User: The target is a peptidylprolyl isomerase from a Bacteroidota bacterium: MKKLNLIFLFSIIFFAAIGQNQFSEASKATAKKQIEVYRDRVVKGEKMEDIARQYSEDPGSSAKGGLYDNVGIGVMDPAFEKIAFSLKQGQVSQVFETPYGYHFIQLVRVHGKLRDLRHVLIIPK

The starting design is a 64-residue minibinder: SEEKERIREAKRALLAAMFQLAVQRSQVEASPAGDDPEIMELFTKIFTAMEKLLERLQELEREA

Structure prediction before any mutation:
Amino acid sequence: MKKLNLIFLFSIIFFAAIGQNQFSEASKATAKKQIEVYRDRVVKGEKMEDIARQYSEDPGSSAKGGLYDNVGIGVMDPAFEKIAFSLKQGQVSQVFETPYGYHFIQLVRVHGKLRDLRHVLIIPK
Amino acid sequence: SEEKERIREAKRALLAAMFQLAVQRSQVEASPAGDDPEIMELFTKIFTAMEKLLERLQELEREA
């Protein structure tokens, strides 16, 4: 077992615990350009679920076509929530940034105060 | 209700943790540690467990 790998892993965990992701400007620009291409493909007619399945870097939803169903108020990151409530059913959002990288979402269905959303995440590298 | 609100807070914290862990997984994958398939499989198992917990919290929210 390599000591260097353990020190590196502790460093990653420590920065995650204090909520500071450090992405270079170049990696951010690359990730933003990449996700804009994916969003454009969805807008032009490719299925959101297929794009999410192939390209989304959110392991929690990518295999389900980016789906988060029955999302209520106070469950998602505030930026997500604000955008989700601004969309009409079927609409795809603009690309937006969070501390985790770049995202876009599609509002799949509204049922009362709940939302079914599809989501794509691209993490700067 | 207060029960629903506490469950929503737990779901929000869980989702934030899942997104942060996705960033960590991405960084580990780009490092020499990412060449270790056991480490990468452990990440997969952690995400699977977090997804199940999220589903269970959603069920509890509906029942509250």
């Amino acid at each position: 077992m390599k000591k260097l790998n353990l020190i590196f892993l502790f460093s990653i965990i420590f920065f995650a615990a204090i909520g500071q992701n450090q992405f270079s400007e170049a990696s951010k620009a690359t990730a933003k350009k990449q996700i804009e291409v994916y969003r454009d493909r969805v807008v032009k007619g490719e299925k959101m679920e297929d794009i999410a399945r192939q390209y989304s870097e959110d392991p929690g939803s990518s295999a389900k076509g980016g789906l988060y169903d029955n999302v209520g108020i106070g469950v998602m990151d505030p930026a997500f929530e604000k955008i989700a409530f601004s969309l009409k059913q079927g609409q795809v959002s603009q690309v937006f940034e969070t501390p985790y990288g770049y995202h876009f979402i599609q509002l799949v269905r509204v049922h009362g105060k709940l939302r079914d959303l599809r989501h794509v995440l691209i993490i700067p590298k | 209700s207060e029960e629903k609100e506490r469950i929503r807070e737990a779901k929000r914290a869980l989702l934030a943790a899942m997104f942060q862990l996705a960033v960590q997984r991405s960084q580990v994958e780009a490092s020499p540690a990412g060449d270790d398939p056991e480490i990468m499989e452990l990440f997969t198992k952690i995400f699977t467990a977090m997804e199940k917990l999220l589903e269970r919290l959603q069920e509890l929210e509906r029942e509250a």

Where does it sit?

Advisor: The binder's first helix lies across target Tyr68, Val75, Met76, Tyr100 and Ile123, a largely nonpolar surface. Its second helix meets target Pro59, Gly60, Lys64 and Tyr68. All structures and effects discussed here are computed predictions, untested by experiment.

User: What does Arg8→Ile do in the first trial?

Advisor: Binder Arg8 rests against target Val75. The replacement is predicted to strengthen binding, so this design becomes the parent, the one further trials build on. Ile8 only grazes target Ile73 and Val75, but a compact nonpolar group may suit this greasy edge better than a charge.

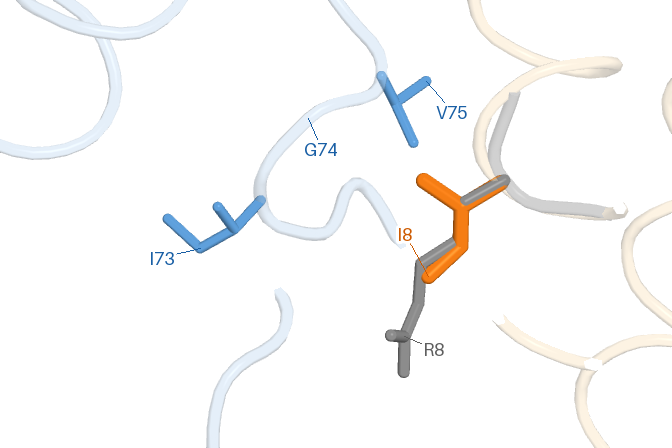
Arg8→Ile near target Ile73, Gly74 and Val75, with the old side chain gray, the new one orange and target residues blue. Here and below, any dashes link polar atoms that lie close in one sampled model; some don't hold up in repeat predictions, and the text doesn't count them.

User: What about Ala10→Asp + Arg12→Met + Leu15→Ile + Leu54→Phe?

Advisor: Binder Arg12 hydrogen-bonds to the target backbone at Gly74 and Met76. Binder Leu15 touches target Tyr68, Val75 and Met76, binder Leu54 shares that tyrosine, and Ala10 has no lasting contact. The set is expected to reduce affinity greatly. The binder shifts, Met12 lacks the hydrogen bonds, and Ile15 keeps only target Tyr68. A looser hold on this loop may be responsible, though no single replacement can be blamed.

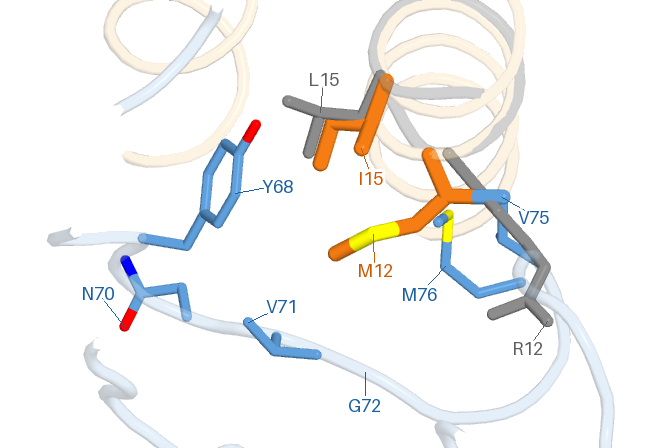
Arg12→Met and Leu15→Ile with target Tyr68, Val71, Val75 and Met76.

User: And Ile8→Leu + Ala22→His + Glu55→Leu + Arg56→Trp?

Advisor: Binder Ala22 sits against target Pro59, while binder Ile8 and Glu55 make glancing contacts and Arg56 no steady one. This variant is predicted to bind far more weakly. It cannot be placed reliably on the target, so there are no new contacts to explain why.

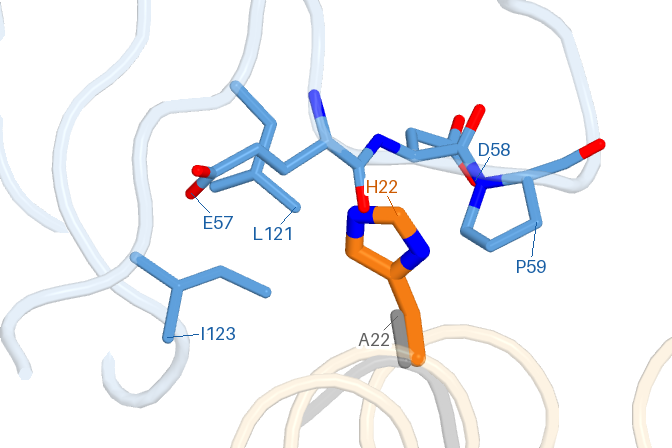
Ala22→His beside target Glu57, Asp58 and Pro59.

User: What happens with Leu15→Phe?

Advisor: Binder Leu15 lies among target Tyr68, Val75 and Met76. The replacement is expected to enhance affinity and joins Ile8 in the parent. Phe15 keeps the same partners, while binder Met18 gains target Tyr68 and binder Ala22 leaves target Pro59. The broader ring probably fills this hydrophobic patch more fully.

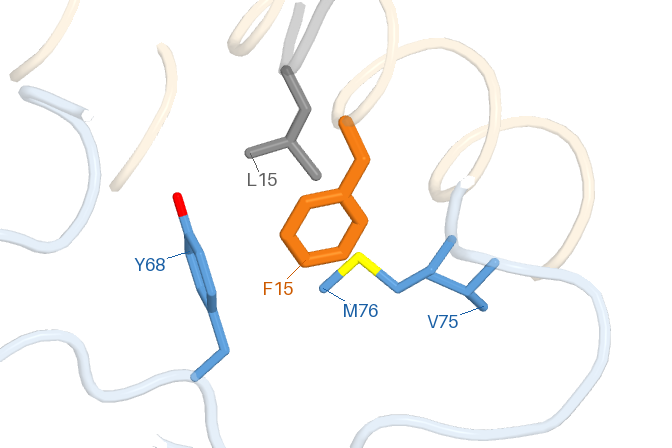
Leu15→Phe among target Tyr68, Val75 and Met76.

User: How does Arg12→Asn fare?

Advisor: In this parent, binder Arg12 lies along target Gly74 and Val75. The change is predicted to weaken binding sharply. Asn12 hydrogen-bonds to the backbone of both but packs against only the valine. The new bonds apparently cannot make up for arginine's long reach over the loop.

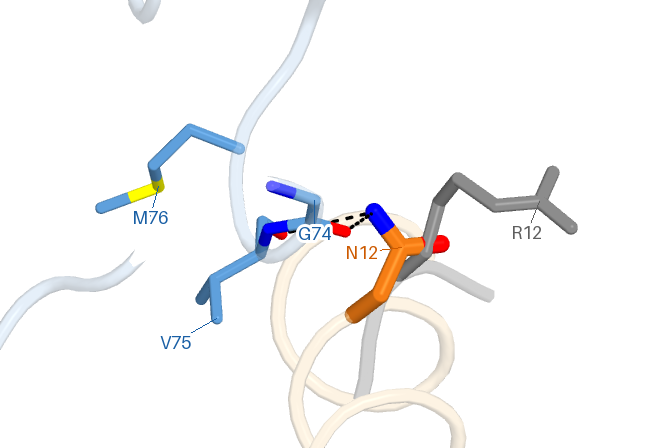
Arg12→Asn beside target Gly74, Val75 and Met76.

User: And Ala16→Gln?

Advisor: Binder Ala16 just brushes target Tyr100. Predicted affinity is about unchanged, and the parent keeps alanine. Gln16 makes the same faint contact, so its extra atoms seem to find little to engage.

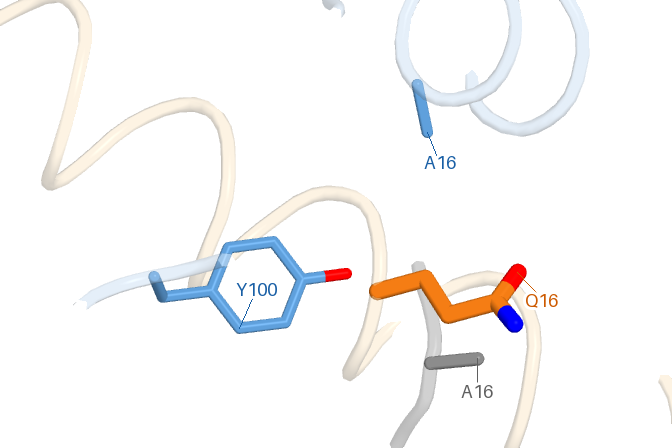
Binder Ala16→Gln near the target's Ala16 and Tyr100.

User: What does Ser26→Leu do?

Advisor: Binder Ser26 touches target Ile123. The replacement is expected to hurt. Leu26 keeps that contact and also reaches target Glu57, where nonpolar bulk may crowd a carboxylate that prefers water.

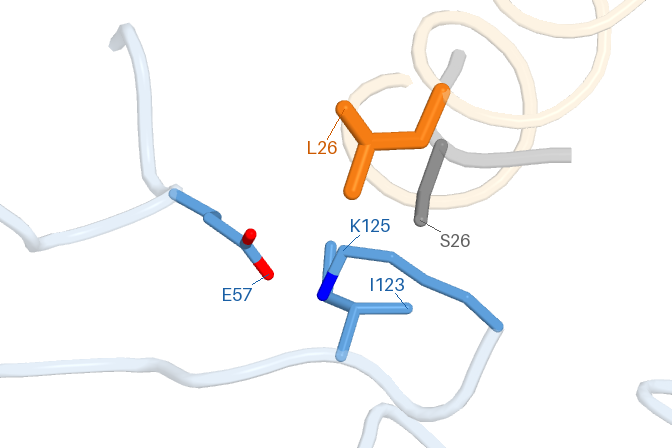
Ser26→Leu with target Glu57, Ile123 and Lys125.

User: What about Lys11→Ile?

Advisor: Binder Lys11 leans on target Val75. The variant is predicted to bind much more weakly, and no dependable bound arrangement emerges. Perhaps a short, branched side chain cannot copy lysine's combination of a flexible nonpolar stem and a polar tip.

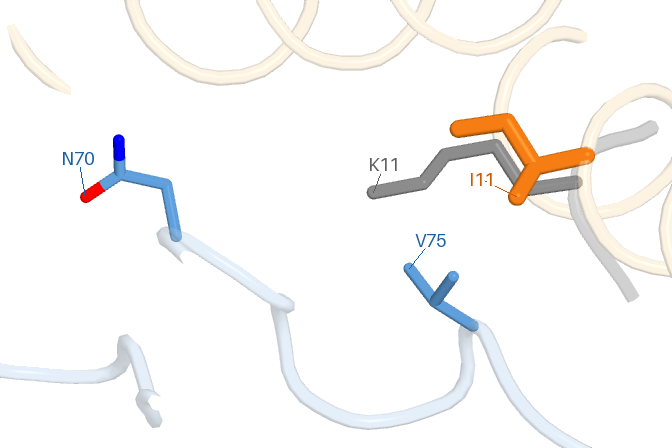
Lys11→Ile near target Asn70 and Val75.

User: How does Arg12→His compare with the parent?

Advisor: Binder Arg12 covers target Gly74 and Val75. Histidine is expected to reduce affinity substantially. It touches the valine and hydrogen-bonds to its backbone, but gives up packing against the glycine. As with asparagine, length or charge seems to matter more than an added hydrogen bond.

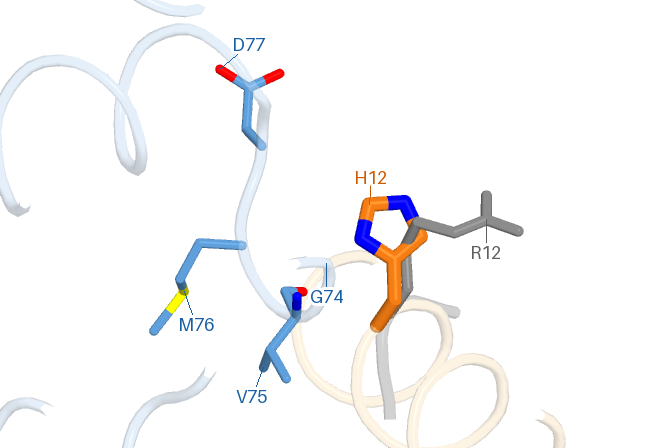
Arg12→His beside target Gly74, Val75, Met76 and Asp77.

User: And Phe15→Tyr?

Advisor: Binder Phe15 contacts target Tyr68, Val75 and Met76. Adding the hydroxyl is predicted to weaken binding. The ring keeps those partners and binder Arg12 gains a backbone hydrogen bond, but binder Met18 leaves target Tyr68 and binder Glu55 loses its salt bridge to target Lys64. Burying a polar group in this patch may also be costly.

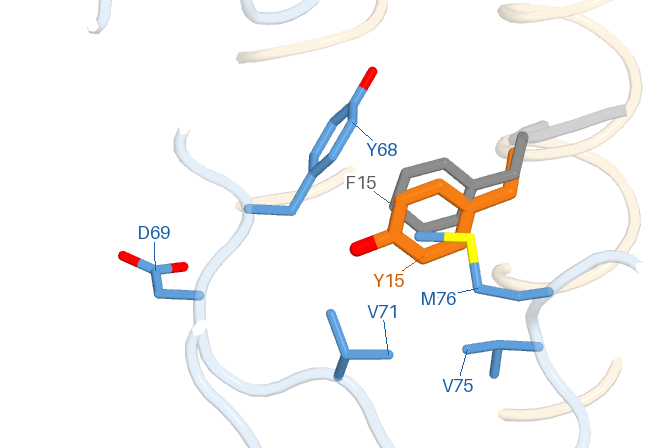
Phe15→Tyr among target Tyr68, Val71, Val75 and Met76.

User: What comes of Ile8→Ala + Ala16→Met + Arg25→Phe + Phe43→Leu?

Advisor: Binder Ile8, Ala16 and Arg25 lightly touch the target's Val75 loop, Tyr100 and Pro59, respectively, and binder Phe43 meets target Ile12. The combination is expected to hurt badly. With no trustworthy placement of the binder, the cause cannot be traced to a particular replacement.

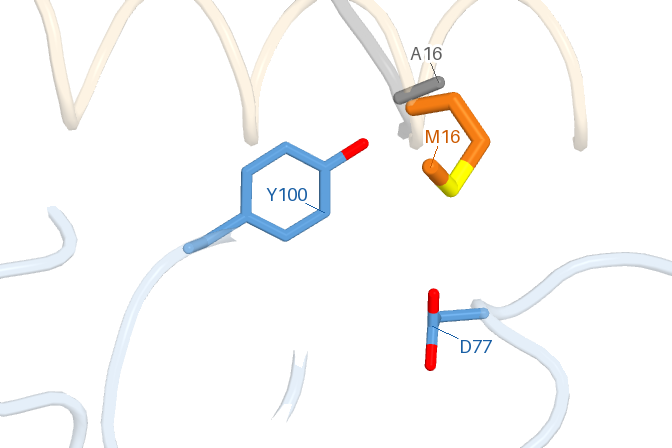
Ala16→Met near target Asp77 and Tyr100.

User: And Phe19→Thr + Gln20→Thr + Ser26→Trp + Gln58→Asn?

Advisor: Binder Phe19 nestles among target Asp58, Tyr68, Met76, Tyr100 and His119. Binder Gln20 hydrogen-bonds to target Asn21, binder Ser26 meets target Ile123, and binder Gln58 skims target Asp69 and Asn70. The set is predicted to weaken binding greatly. The binder docks differently, with Thr19 on target Leu121 and Trp26 over by target Val75. Losing the ring plausibly removes an anchor, but this trial does not isolate it.

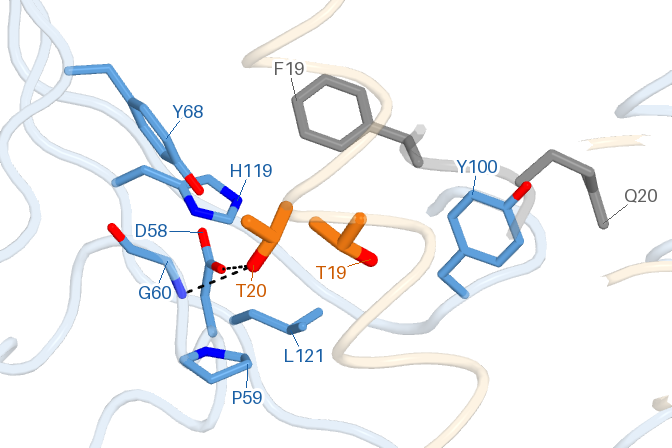
Phe19→Thr and Gln20→Thr with target Asp58, Gly60, Tyr100 and Leu121.

User: What does Ser26→Ala do?

Advisor: Binder Ser26 rests on target Ile123. Affinity is expected to stay about level, and the parent retains serine. Ala26 touches target Ile123 and Lys125. Taken with the leucine trial, this suggests that small size matters more than the hydroxyl.

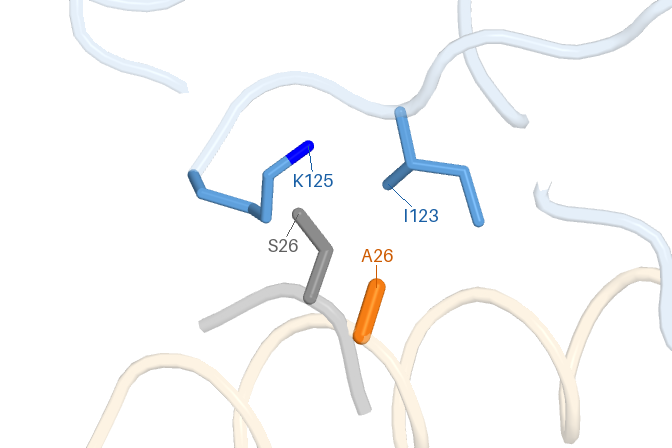
Ser26→Ala beside target Ile123 and Lys125.

User: How about Phe19→Met?

Advisor: Binder Phe19 occupies the pocket lined by target Asp58, Tyr68, Met76, Tyr100 and His119. The variant is predicted to bind more weakly. Met19 retains only target Asp58 and Tyr100, suggesting that a slim hydrophobic chain cannot span the pocket as a ring does.

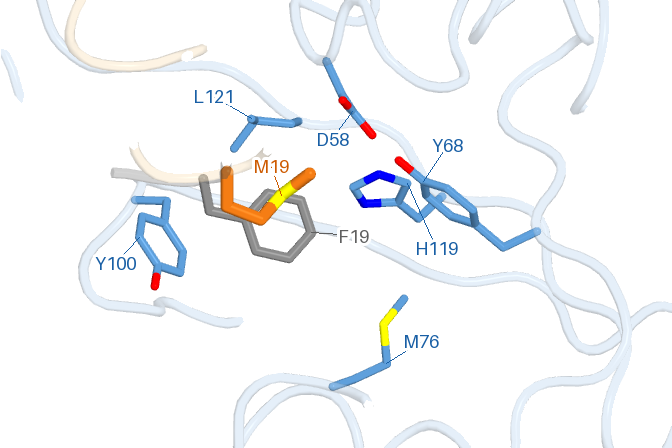
Phe19→Met among target Asp58, Tyr68, Met76, Tyr100 and His119.

User: And Met18→Ser?

Advisor: Binder Met18 lies against target Tyr68. The replacement is expected to reduce affinity. Ser18 makes no lasting contact, and binder Leu54 also leaves that tyrosine. Methionine probably helps complete a nonpolar cluster around the target's ring.

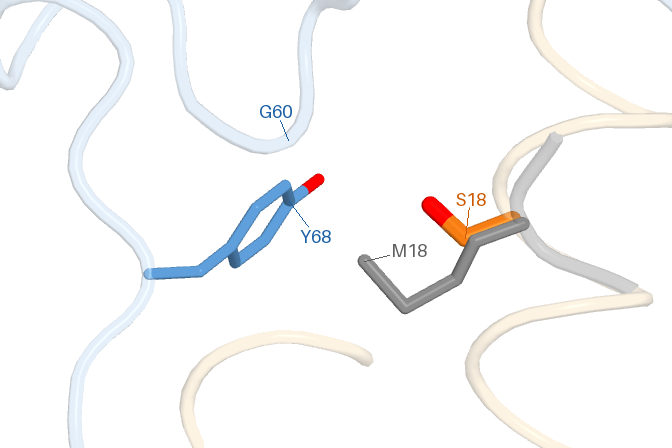
Met18→Ser near target Gly60 and Tyr68.

User: What happens with Phe19→Ile?

Advisor: Binder Phe19 spans the pocket from target Tyr68 to Tyr100. Isoleucine is expected to hurt severely. Like methionine, it keeps only target Asp58 and Tyr100, but binder Lys11 and Ser26 also lose their packing. Branching near the backbone may fit the pocket even less well and unsettle the helix.

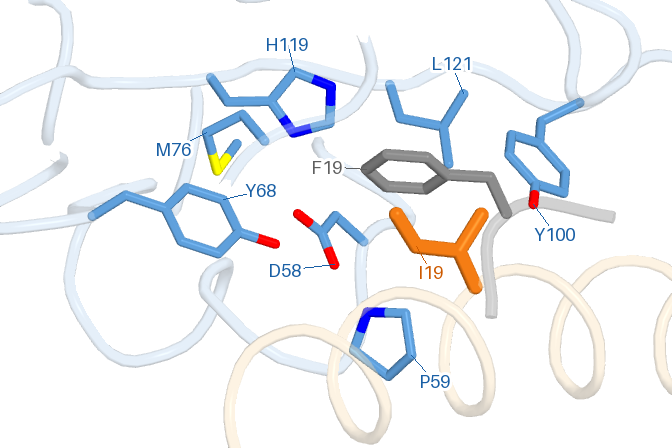
Phe19→Ile among target Asp58, Tyr68, Met76, Tyr100 and His119.

User: What about Gln20→Gly + Ala30→Gln + Glu51→Ile + Gln58→Asn?

Advisor: Binder Gln20 hydrogen-bonds to target Asn21 and touches target Tyr100, while binder Ala30 has no steady partner. Binder Glu51 meets target Gly60 and forms a salt bridge with target Lys64, and binder Gln58 grazes target Asp69 and Asn70. This variant is predicted to bind more tightly and becomes the parent.

Gln30 reaches target Lys125, Ile51 stays on target Gly60, and binder Gly20 and Asn58 make only light contact. New packing may outweigh the lost hydrogen bond and salt bridge, since exposed polar pairs compete with water, but the credit belongs to the whole set.

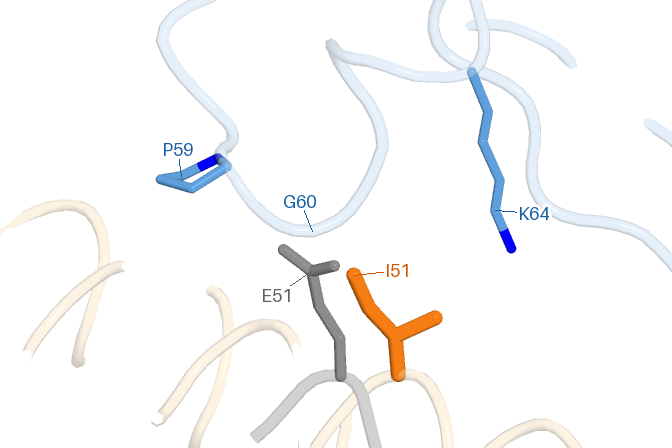
Glu51→Ile beside target Pro59, Gly60 and Lys64.

User: How does Gln24→Leu fare?

Advisor: Binder Gln24 touches Ile13 and Ala16 on a target helix. The replacement is predicted to weaken binding. Leu24 holds no steady contact, perhaps because it branches earlier and cannot reach those neighbors, nonpolar though they are.

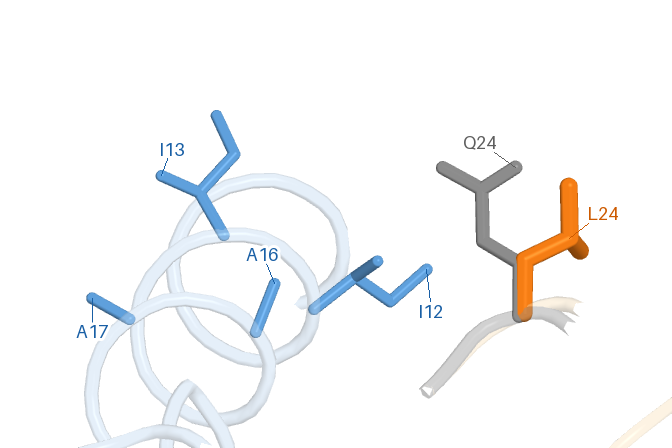
Gln24→Leu near target Ile12, Ile13, Ala16 and Ala17.

User: And Leu21→Ala?

Advisor: Binder Leu21 has no persistent contact with the target. The replacement is expected to reduce affinity greatly. Ala21 has none either, yet the binder sits differently. Direct contacts do not explain this, though leucine may support the binder's own fold.

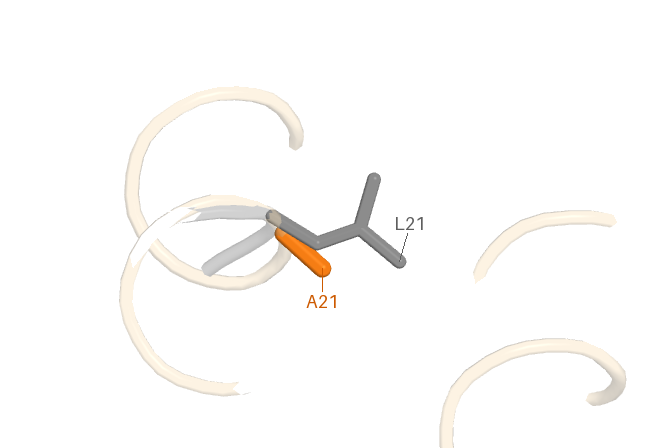
Leu21→Ala, with no target residue near enough to draw.

User: Which design comes out best overall?

Advisor: It carries Arg8→Ile + Leu15→Phe + Gln20→Gly + Ala30→Gln + Glu51→Ile + Gln58→Asn. It is predicted to bind far more tightly than the start, with a confidently modelled interface.

Its sequence is: SEEKERIIEAKRALFAAMFGLAVQRSQVEQSPAGDDPEIMELFTKIFTAMIKLLERLNELEREA

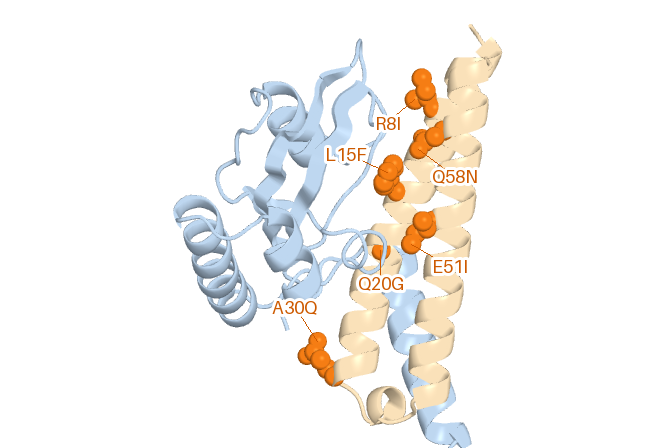
The final complex, with the target pale blue, the binder pale orange and side chains that differ from the start as orange spheres.

User: What does this target want from a binder?

Advisor: The predictions favor an aromatic core, with binder Phe19 in the pocket bounded by target Asp58, Tyr68, Met76, Tyr100 and His119, and binder Phe15 against target Tyr68, Val75 and Met76. Binder Met18 and Leu54 add nonpolar packing around target Tyr68. Along the target's Gly74 and Val75, they favor the binder's long, positive Lys11 and Arg12, with nonpolar Ile8 at the edge. Elsewhere on the binder, they favor a small residue at 26 and keeping Gln24 and Leu21. Gly20, Gln30, Ile51 and Asn58 are supported only as a group.

On the binder, the predictions argue against losing the ring at 19, adding a hydroxyl at 15, shortening 11, 12, 18 or 21, and placing leucine at 24 or 26. Filling the target's nonpolar surfaces with well-fitting side chains is expected to help more than adding hydrogen bonds.